The starting design is a 68-residue minibinder that rests its first and third helices against uridine kinase from Varroa.

Target sequence: MVVGDSFLVIGVSGTTNAGKTTLVERLRHELPEARFLRQDTFFISEDDPRHQWLETDTFRHQNWELPSAINFNLFKKEVRLLTASASGLPYRILLLEGHLLFSDPELVVWCDKKYFLTLSKEQCRERRNRRTYQPSDPPGYFDACIYPEYLNYLSYVQENVKDVAYLDGANPQEMIFQKIFNDIKNLIAAQNFFKTLTVGDASFS

Starting sequence: MLDDLDPRTEYGSLLYSAYLDIRDVIGDPDRAEEIAEDFFREHSTGDEFDDLDKAYDDAYDLVMELRQ

This is the structural model for those sequences.
Amino acid sequence: MVVGDSFLVIGVSGTTNAGKTTLVERLRHELPEARFLRQDTFFISEDDPRHQWLETDTFRHQNWELPSAINFNLFKKEVRLLTASASGLPYRILLLEGHLLFSDPELVVWCDKKYFLTLSKEQCRERRNRRTYQPSDPPGYFDACIYPEYLNYLSYVQENVKDVAYLDGANPQEMIFQKIFNDIKNLIAAQNFFKTLTVGDASFS
Amino acid sequence: MLDDLDPRTEYGSLLYSAYLDIRDVIGDPDRAEEIAEDFFREHSTGDEFDDLDKAYDDAYDLVMELRQ
């Protein structure tokens, strides 16, 4: 196992501005021993030569919406680090959050539960327009890059990644939180029961 | 020093993650903080890691050595 055996890994992905970060911070707060890692920490720098460029009739800009804009090598190294300790308890939670999280095949394999928050095109546009970004989007960037790349990612996940719970990101955040929180609590309970049976079989014979 | 870390940066995230692991292994938060701070000083110039990729590998190795 590349990732520590005593960790249950929960991946929360989906469109940008779906409230993933706020949701995962709530989960972390309600799960006091949970660890948390944001994909956004691992954007490559603005002048990194690894950037692929988008050119349209109206602008030229780095394509920040591709997996290549994320240093997944370092992200995965930190996942391994965060799960390196063995506490002796039968379970611990690592929460991963990112808008391209399931584009990496190893991260997909490591996740015990996977969630994908969706929004409609107009919801994506509306929520992005409310935010201030640095650097700011060039005119047309949403229609030329952000939304098409989100659709490419969604299609990729639907075709290649199993056992993903797709959740409507427009639902009240409390409803989304309760769904995920209850699923996590049930997963923890199931893992503890399974480990008890395994230890009992090996220990008492 | 851990209080001043911004976990949104790769440097702050690495150092805090290392601290959490060390604390779990040795059971002493003050000593774990000292070890994490010594690790940072050994791998950094000023307030940045010299080689972030190597720092991740060495932090992992440190934790694994402490577990033995």
């Amino acid at each position: 196992m590349v990732v520590g055996d005593s960790f249950l890994v929960i991946g929360v992905s989906g469109t940008t501005n779906a409230g993933k970060t706020t949701l995962v911070e709530r989960l972390r707060h309600e799960l006091p021993e949970a660890r948390f890692l944001r994909q956004d920490t691992f954007f490559i720098s603005e002048d990194d030569p690894r950037h692929q460029w988008l050119e349209t009739d109206t602008f030229r800009h780095q394509n920040w919406e591709l997996p290549s804009a994320i240093n997944f090598n370092l992200f995965k190294k930190e996942v391994r680090l965060l799960t390196a300790s063995a506490s002796g308890l039968p379970y611990r939670i690592l929460l991963l959050e990112g808008h391209l999280l399931f584009s990496d095949p190893e991260l997909v394999v490591w996740c015990d539960k996977k969630y994908f928050l969706t929004l409609s095109k107009e919801q994506c546009r509306e929520r992005r327009n409310r935010r201030t970004y640095q650097p700011s989007d060039p005119p047309g960037y949403f229609d030329a890059c952000i939304y098409p790349e989100y659709l490419n990612y969604l299609s990729y996940v639907q075709e290649n990644v199993k056992d993903v719970a797709y959740l409507d990101g427009a639902n009240p955040q409390e409803m989304i939180f309760q769904k995920i929180f209850n699923d996590i609590k049930n997963l923890i309970a199931a893992q503890n029961f399974f480990k008890t049976l395994t230890v009992g079989d090996a220990s008492f014979s | 020093m851990l209080d001043d870390l911004d976990p949104r940066t790769e440097y702050g995230s690495l150092l805090y993650s290392a601290y959490l692991d060390i604390r779990d292994v040795i059971g002493d938060p003050d000593r774990a903080e000292e070890i994490a701070e010594d690790f940072f000083r050994e791998h950094s110039t000023g307030d940045e890691f010299d080689d972030l990729d190597k720092a991740y590998d060495d932090a992992y190795d440190l934790v694994m050595e402490l577990r033995q």

Binder helix 1 runs from the target's T41 and F42, past E78 and L82, to R35, S85 and R92. Binder helix 3 follows the target helix bearing L74, K77 and L81 and reaches the loop at A84. All structures and outcomes here are computed, and none has been measured in the laboratory. Every swap is in the binder, and each design is compared with the parent, the best design so far.

After R8→N, E10→P and V25→E, the binder is predicted to match the parent's affinity. N8 loses the backbone hydrogen bond to target T41, and position 10 shifts from target F42 to T41. E25 adds a hydrogen bond to the backbone of target A86, so gains and losses may cancel. The parent stays.

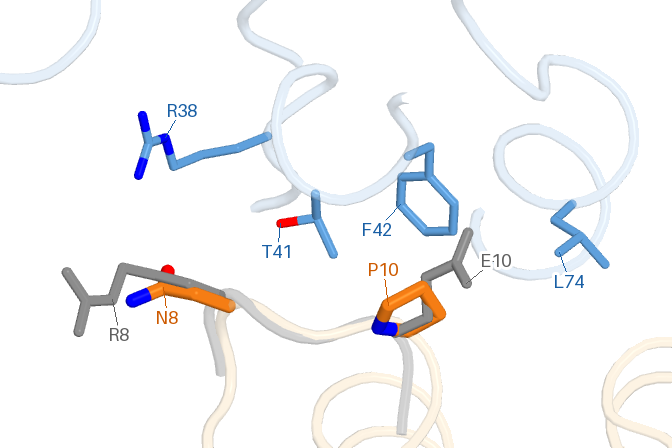
E10→P and R8→N near target R38, T41 and F42, with old side chains gray, new ones orange and target residues blue. Here and below, any dashes link polar atoms that lie close in one sampled model; some don't hold up in repeat predictions, and the text doesn't count them.

For R8→N, D21→L and D53→E, the predicted binding outlook is strongly negative. L21 lies against target L81 and L82 but cannot keep the salt bridge to target R35. The longer E53 loses the salt bridge to target K77, and N8 only grazes the surface. The blame cannot be placed on one swap.

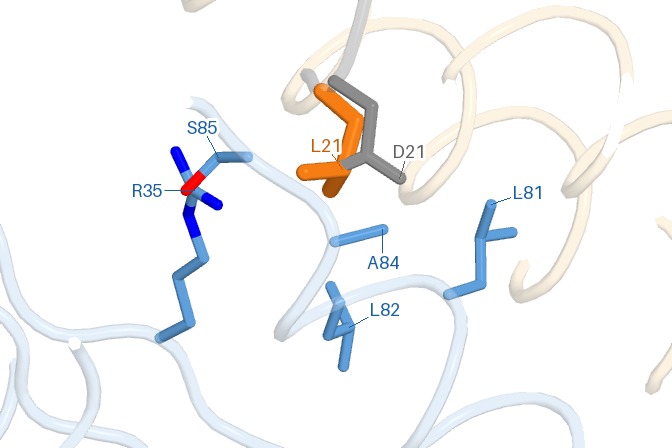
D21→L beside target R35, L81, L82 and S85.

With S17→R, D21→E and Y60→R, modelled affinity is greatly diminished, and no reliable binding mode emerges. In the parent, S17 hydrogen-bonds to target E78, and all the swapped residues touch target L81. Long, charged side chains may fit poorly around this hydrophobic spot.

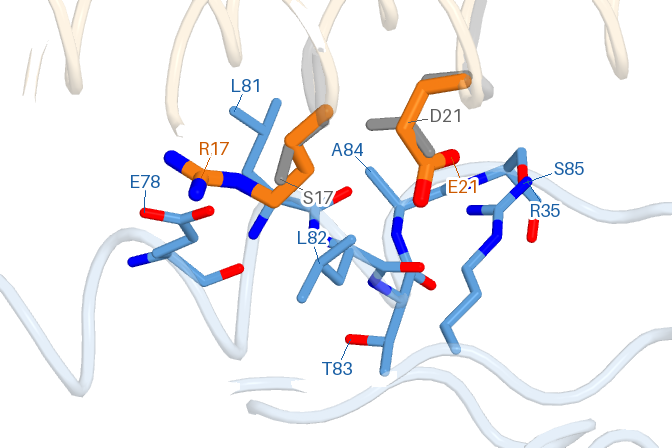
S17→R and D21→E laid onto the parent's pose, near target R35, E78 and L81.

Between the parent and the variant with R8→N and E10→P, the better predicted binder is the parent, by far. The variant finds no dependable placement, perhaps because the hold on target T41 and F42 is disturbed. The same pair was tolerated alongside V25→E, which suggests that E25 compensates.

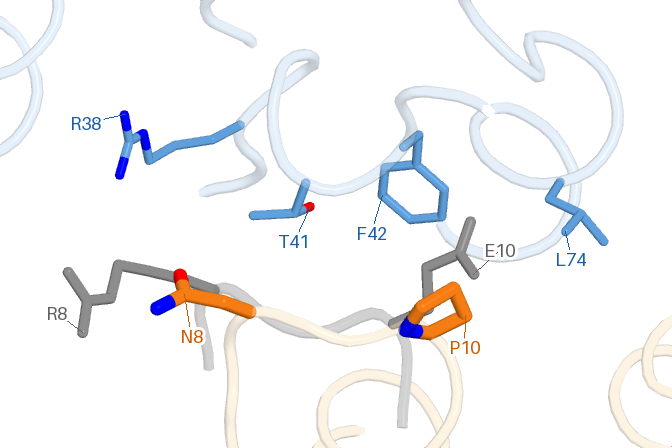
R8→N and E10→P near target R38, T41 and F42.

After D21→G, the binder is expected to gain affinity over the parent. Glycine gives up the salt bridge to target R35 and the packing against L81, and only brushes S85. Lost contacts do not explain a gain, though removing the side chain may let the helix settle more comfortably. This design becomes the parent.

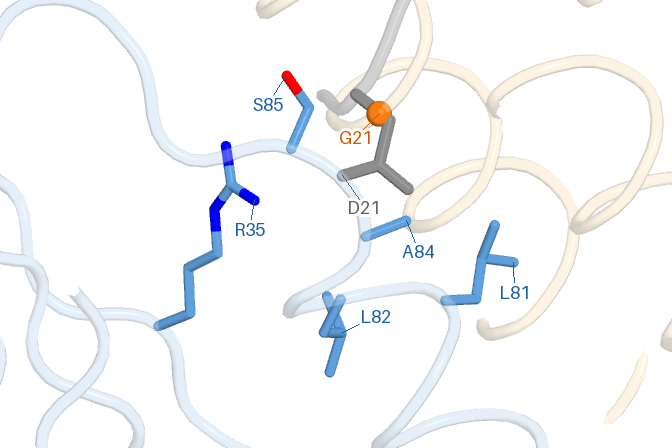
D21→G beside target R35, L81 and S85.

The computed outlook for E10→L, D24→S and D53→R is sharply negative, and the model cannot place the binder with confidence. Serine cannot reproduce the salt bridges from D24 to target R35 and R92. Arginine at 53 brings a positive charge to where aspartate paired with target K77. Either could contribute, as could the change beside target F42.

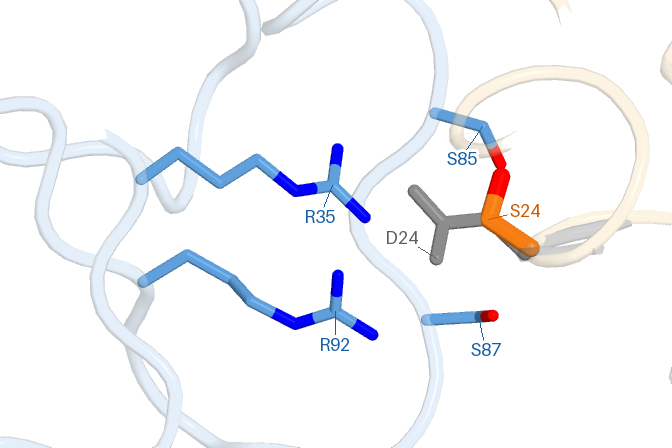
D24→S laid onto the parent's pose, near target R35, S85 and R92.

With E10→P and V25→E, predicted affinity improves over the parent. P10 keeps the packing against target T41 and F42, and proline is generally well accommodated at the start of a helix. Where V25 hardly reached the target, E25 hydrogen-bonds to its S85 and the backbone of A86. These bonds are a plausible source of the gain, although neither swap is tested alone. Both are carried forward.

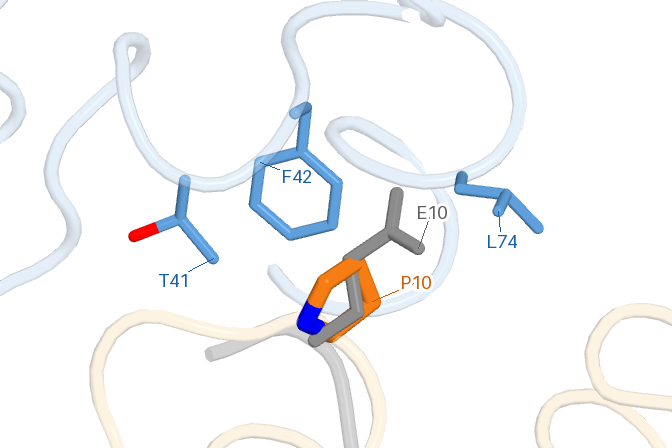
E10→P beside target T41, F42 and L74.

Of the parent and the variant with S13→N, L20→D and D24→Q, the parent is expected to bind better. D20 takes over the salt bridges to target R35 and R92 that Q24 gives up, while N13 loses the serine's hydrogen bond to target E78. Relocating the acid evidently does not make up for the combined changes.

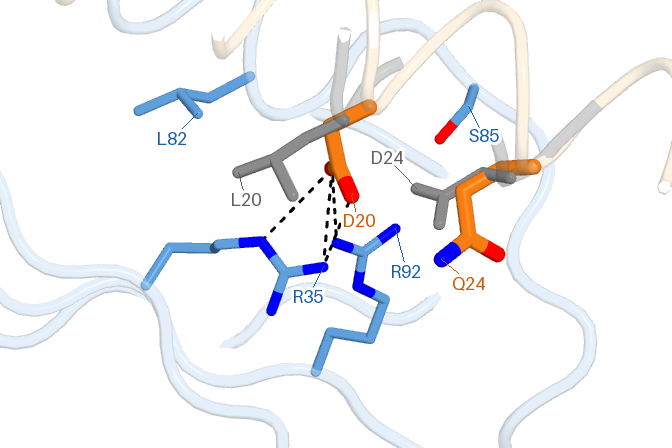
D24→Q and L20→D near target R35, S85 and R92.

After L20→Y and E25→L, the binder shows a predicted loss of affinity. Tyrosine lies against target R35 much as leucine did. L25 still touches target S85, but its hydrocarbon side chain cannot make the hydrogen bonds to S85 and A86, which is the likelier cost.

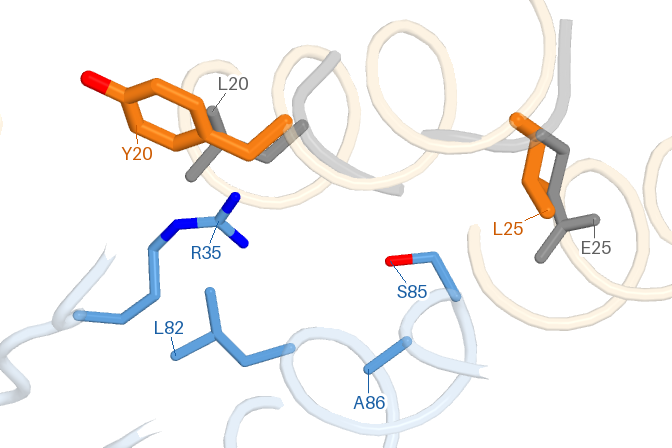
E25→L and L20→Y near target R35, S85 and A86.

For E42→A, the modelled binding outlook is neutral. This position in binder helix 2 makes no lasting contact with the target as either residue, so the parent is kept.

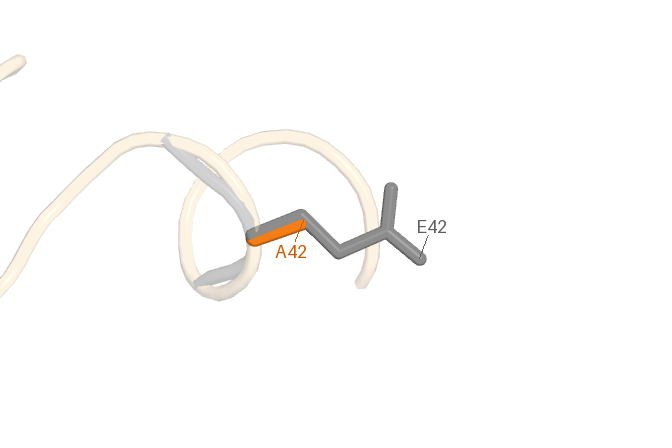
E42→A, with no target residue close enough to draw.

With R8→N alone, affinity is predicted to hold at about the parent's level. In this parent, the loop residue R8 only skims target T41, and asparagine similarly skims R38 and T41. There seems to be little to lose here, and the swap is not retained.

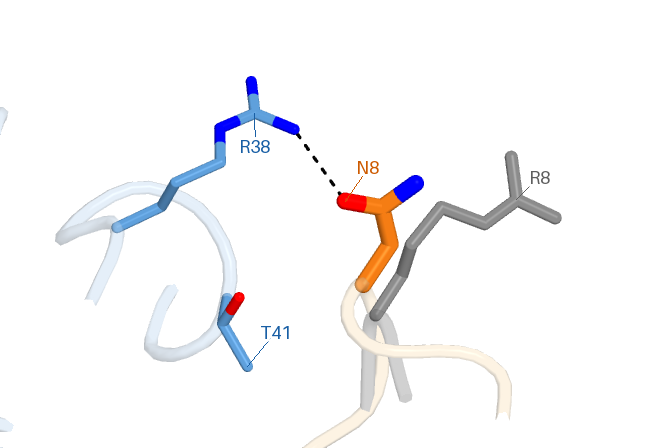
R8→N near target R38 and T41.

Comparing the parent with the variant carrying L14→M, L20→R and D53→A, the model favors the parent for binding. R20 sets a positive charge beside target R35, and binder D24 loses its salt bridge to target R92. A53 gives up the salt bridge to target K77, while M14 remains marginal. Poorer charge pairing is a reasonable explanation.

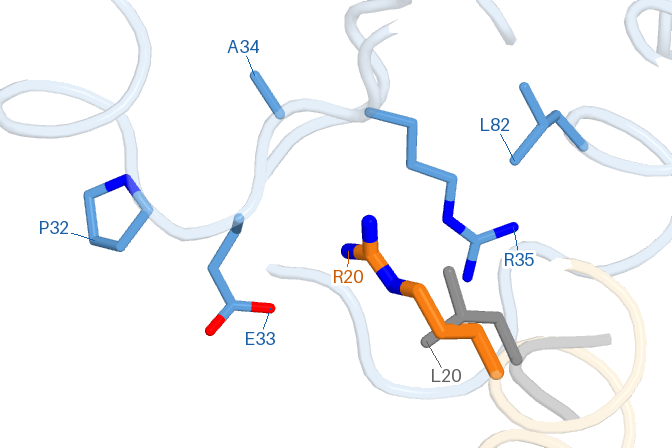
L20→R near target E33, R35 and L82.

After L14→V and Y56→D, the binder is expected to lose much of its affinity, and its placement becomes uncertain. L14 was peripheral, but Y56 lay across target L74, K77 and E78 and hydrogen-bonded to E78. Aspartate removes the ring and brings a negative charge toward that glutamate, making it the stronger suspect.

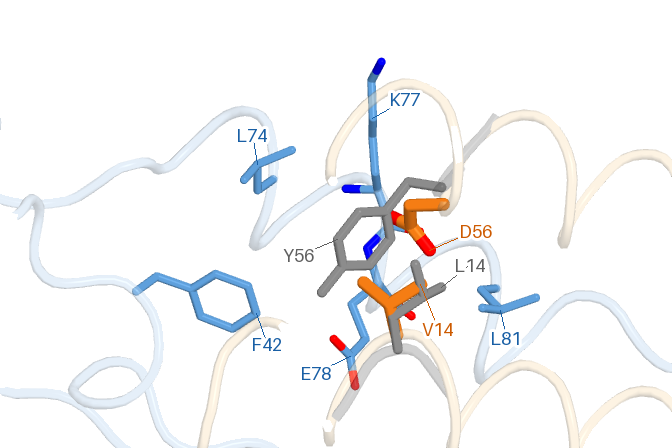
Y56→D and L14→V laid onto the parent's pose, near target L74, K77, E78 and L81.

The predicted binding outlook for S17→G and L20→F is strongly negative. F20 preserves the contact with target R35. G17 loses the hydrogen bond to target E78 and most of the packing against E78, L81 and L82. That loss, perhaps with a more flexible helix, could account for the drop.

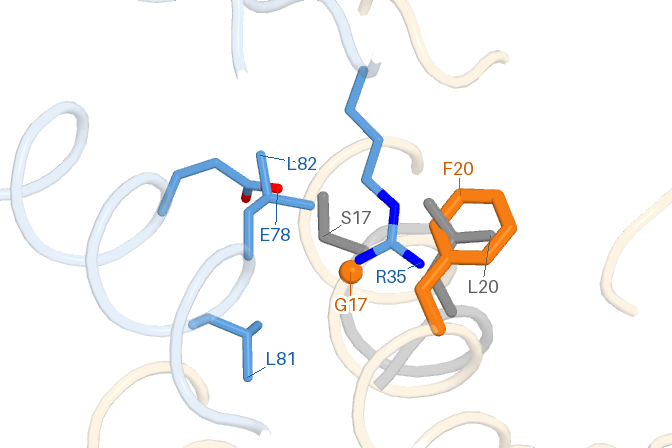
S17→G and L20→F near target R35, E78, L81 and L82.

With A18→S and Y60→L, computed affinity is diminished relative to the parent. Position 18 only grazes target L81 either way. L60 keeps the contact with target R80 but no longer reaches A84, suggesting that the larger aromatic ring covers this surface better.

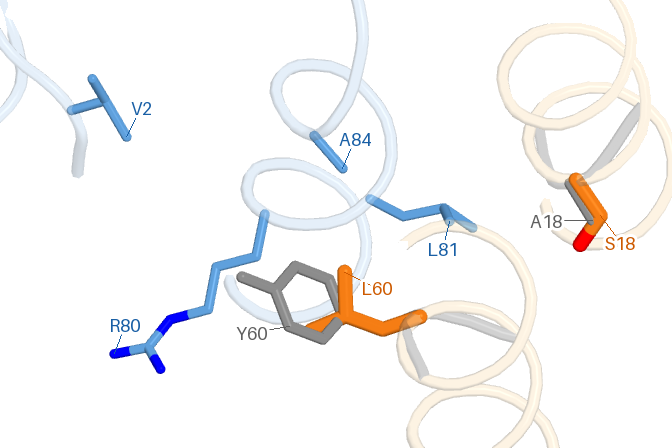
Y60→L and A18→S near target R80, L81 and A84.

Of the parent and the T45→S variant, neither is predicted to bind clearly better. This binder loop position has no steady contact with the target before or after losing its methyl group. The parent stays.

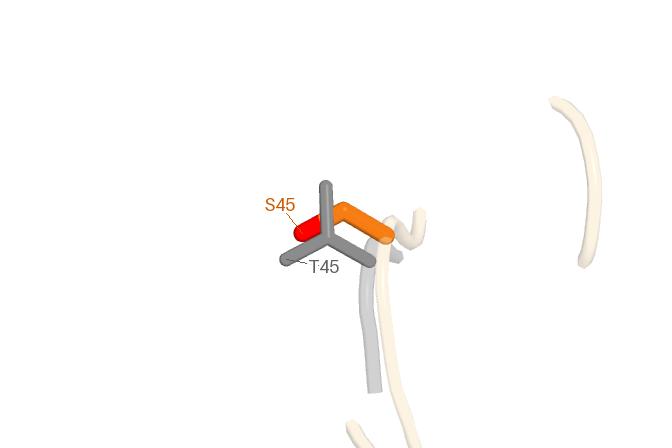
T45→S, with no target residue close enough to draw.

After Y11→D, E25→Q and D51→N, the binder shows a predicted gain in affinity. Q25 keeps the packing on target S85 and the hydrogen bond to the A86 backbone. Its hydrogen bond to S85 goes, but binder D24 gains one there, and binder V63 now touches S85. Positions 11 and 51 make no persistent target contact, and no single swap can be credited. This design becomes the parent.

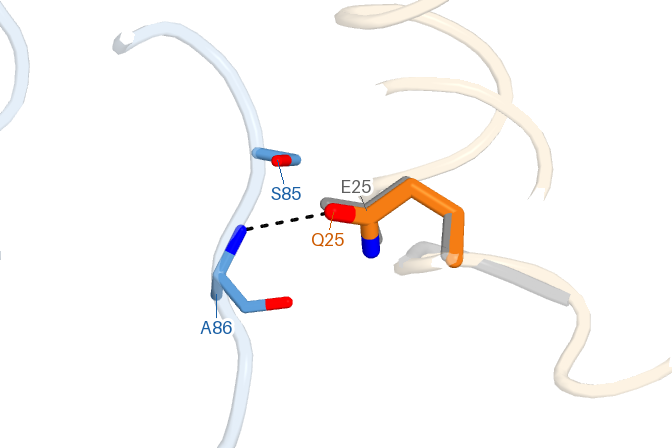
E25→Q beside target S85 and A86.

For A18→D and Y56→F, the modelled binding outlook is sharply negative, with no trustworthy binding mode. Phenylalanine keeps the ring but lacks the hydroxyl for hydrogen bonding to target E78. D18 puts a charge near the hydrophobic target L81. Either change, or both, may be responsible.

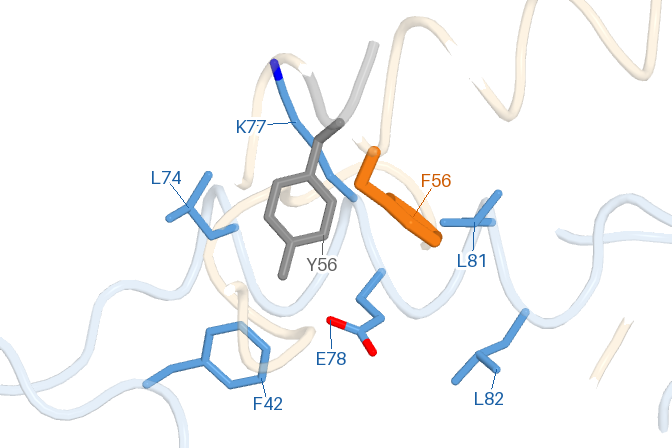
Y56→F laid onto the parent's pose, near target L74, K77 and E78.

The best design overall carries E10→P, Y11→D, D21→G, V25→Q and D51→N. It is predicted to bind far better than the starting design, with a confidently modelled interface.

Final sequence: MLDDLDPRTPDGSLLYSAYLGIRDQIGDPDRAEEIAEDFFREHSTGDEFDNLDKAYDDAYDLVMELRQ

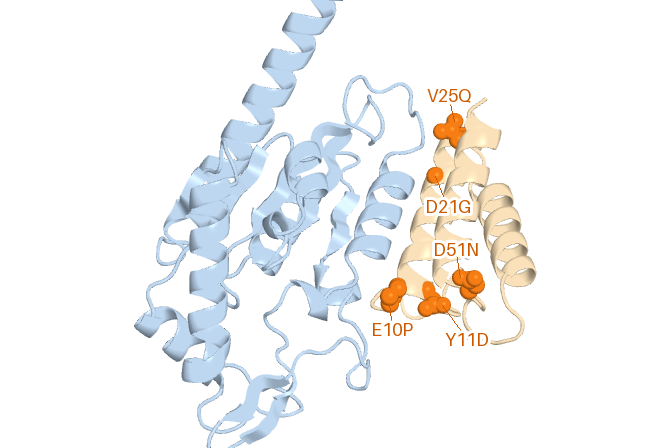
The whole final complex, with the target pale blue, the binder pale orange and side chains that differ from the start as orange spheres.

For this target, the predictions favor a binder that surrounds its E78 with hydroxyl groups: small serines at binder positions 13 and 17, and tyrosine at 56. Binder L52, A59, Y60 and V63 cover the target surface from L74 to A84. Acids at binder positions 53 and 57 meet target K77, and another at 24 meets target R35 and R92. Most of these preferences are inferred from grouped swaps or from contacts left unchanged.

The predictions also favor glycine over aspartate at binder position 21, leucine at 20, and glutamine or glutamate at 25 to reach the target's A86 backbone. Proline at 10 is acceptable in designs that have such a residue at 25, while binder positions 8, 42 and 45 tolerate the single swaps tried. The changes to avoid, on this computed evidence, are positive charge facing target R35 or K77, new charges crowding target L81, and loss of the hydroxyls around target E78.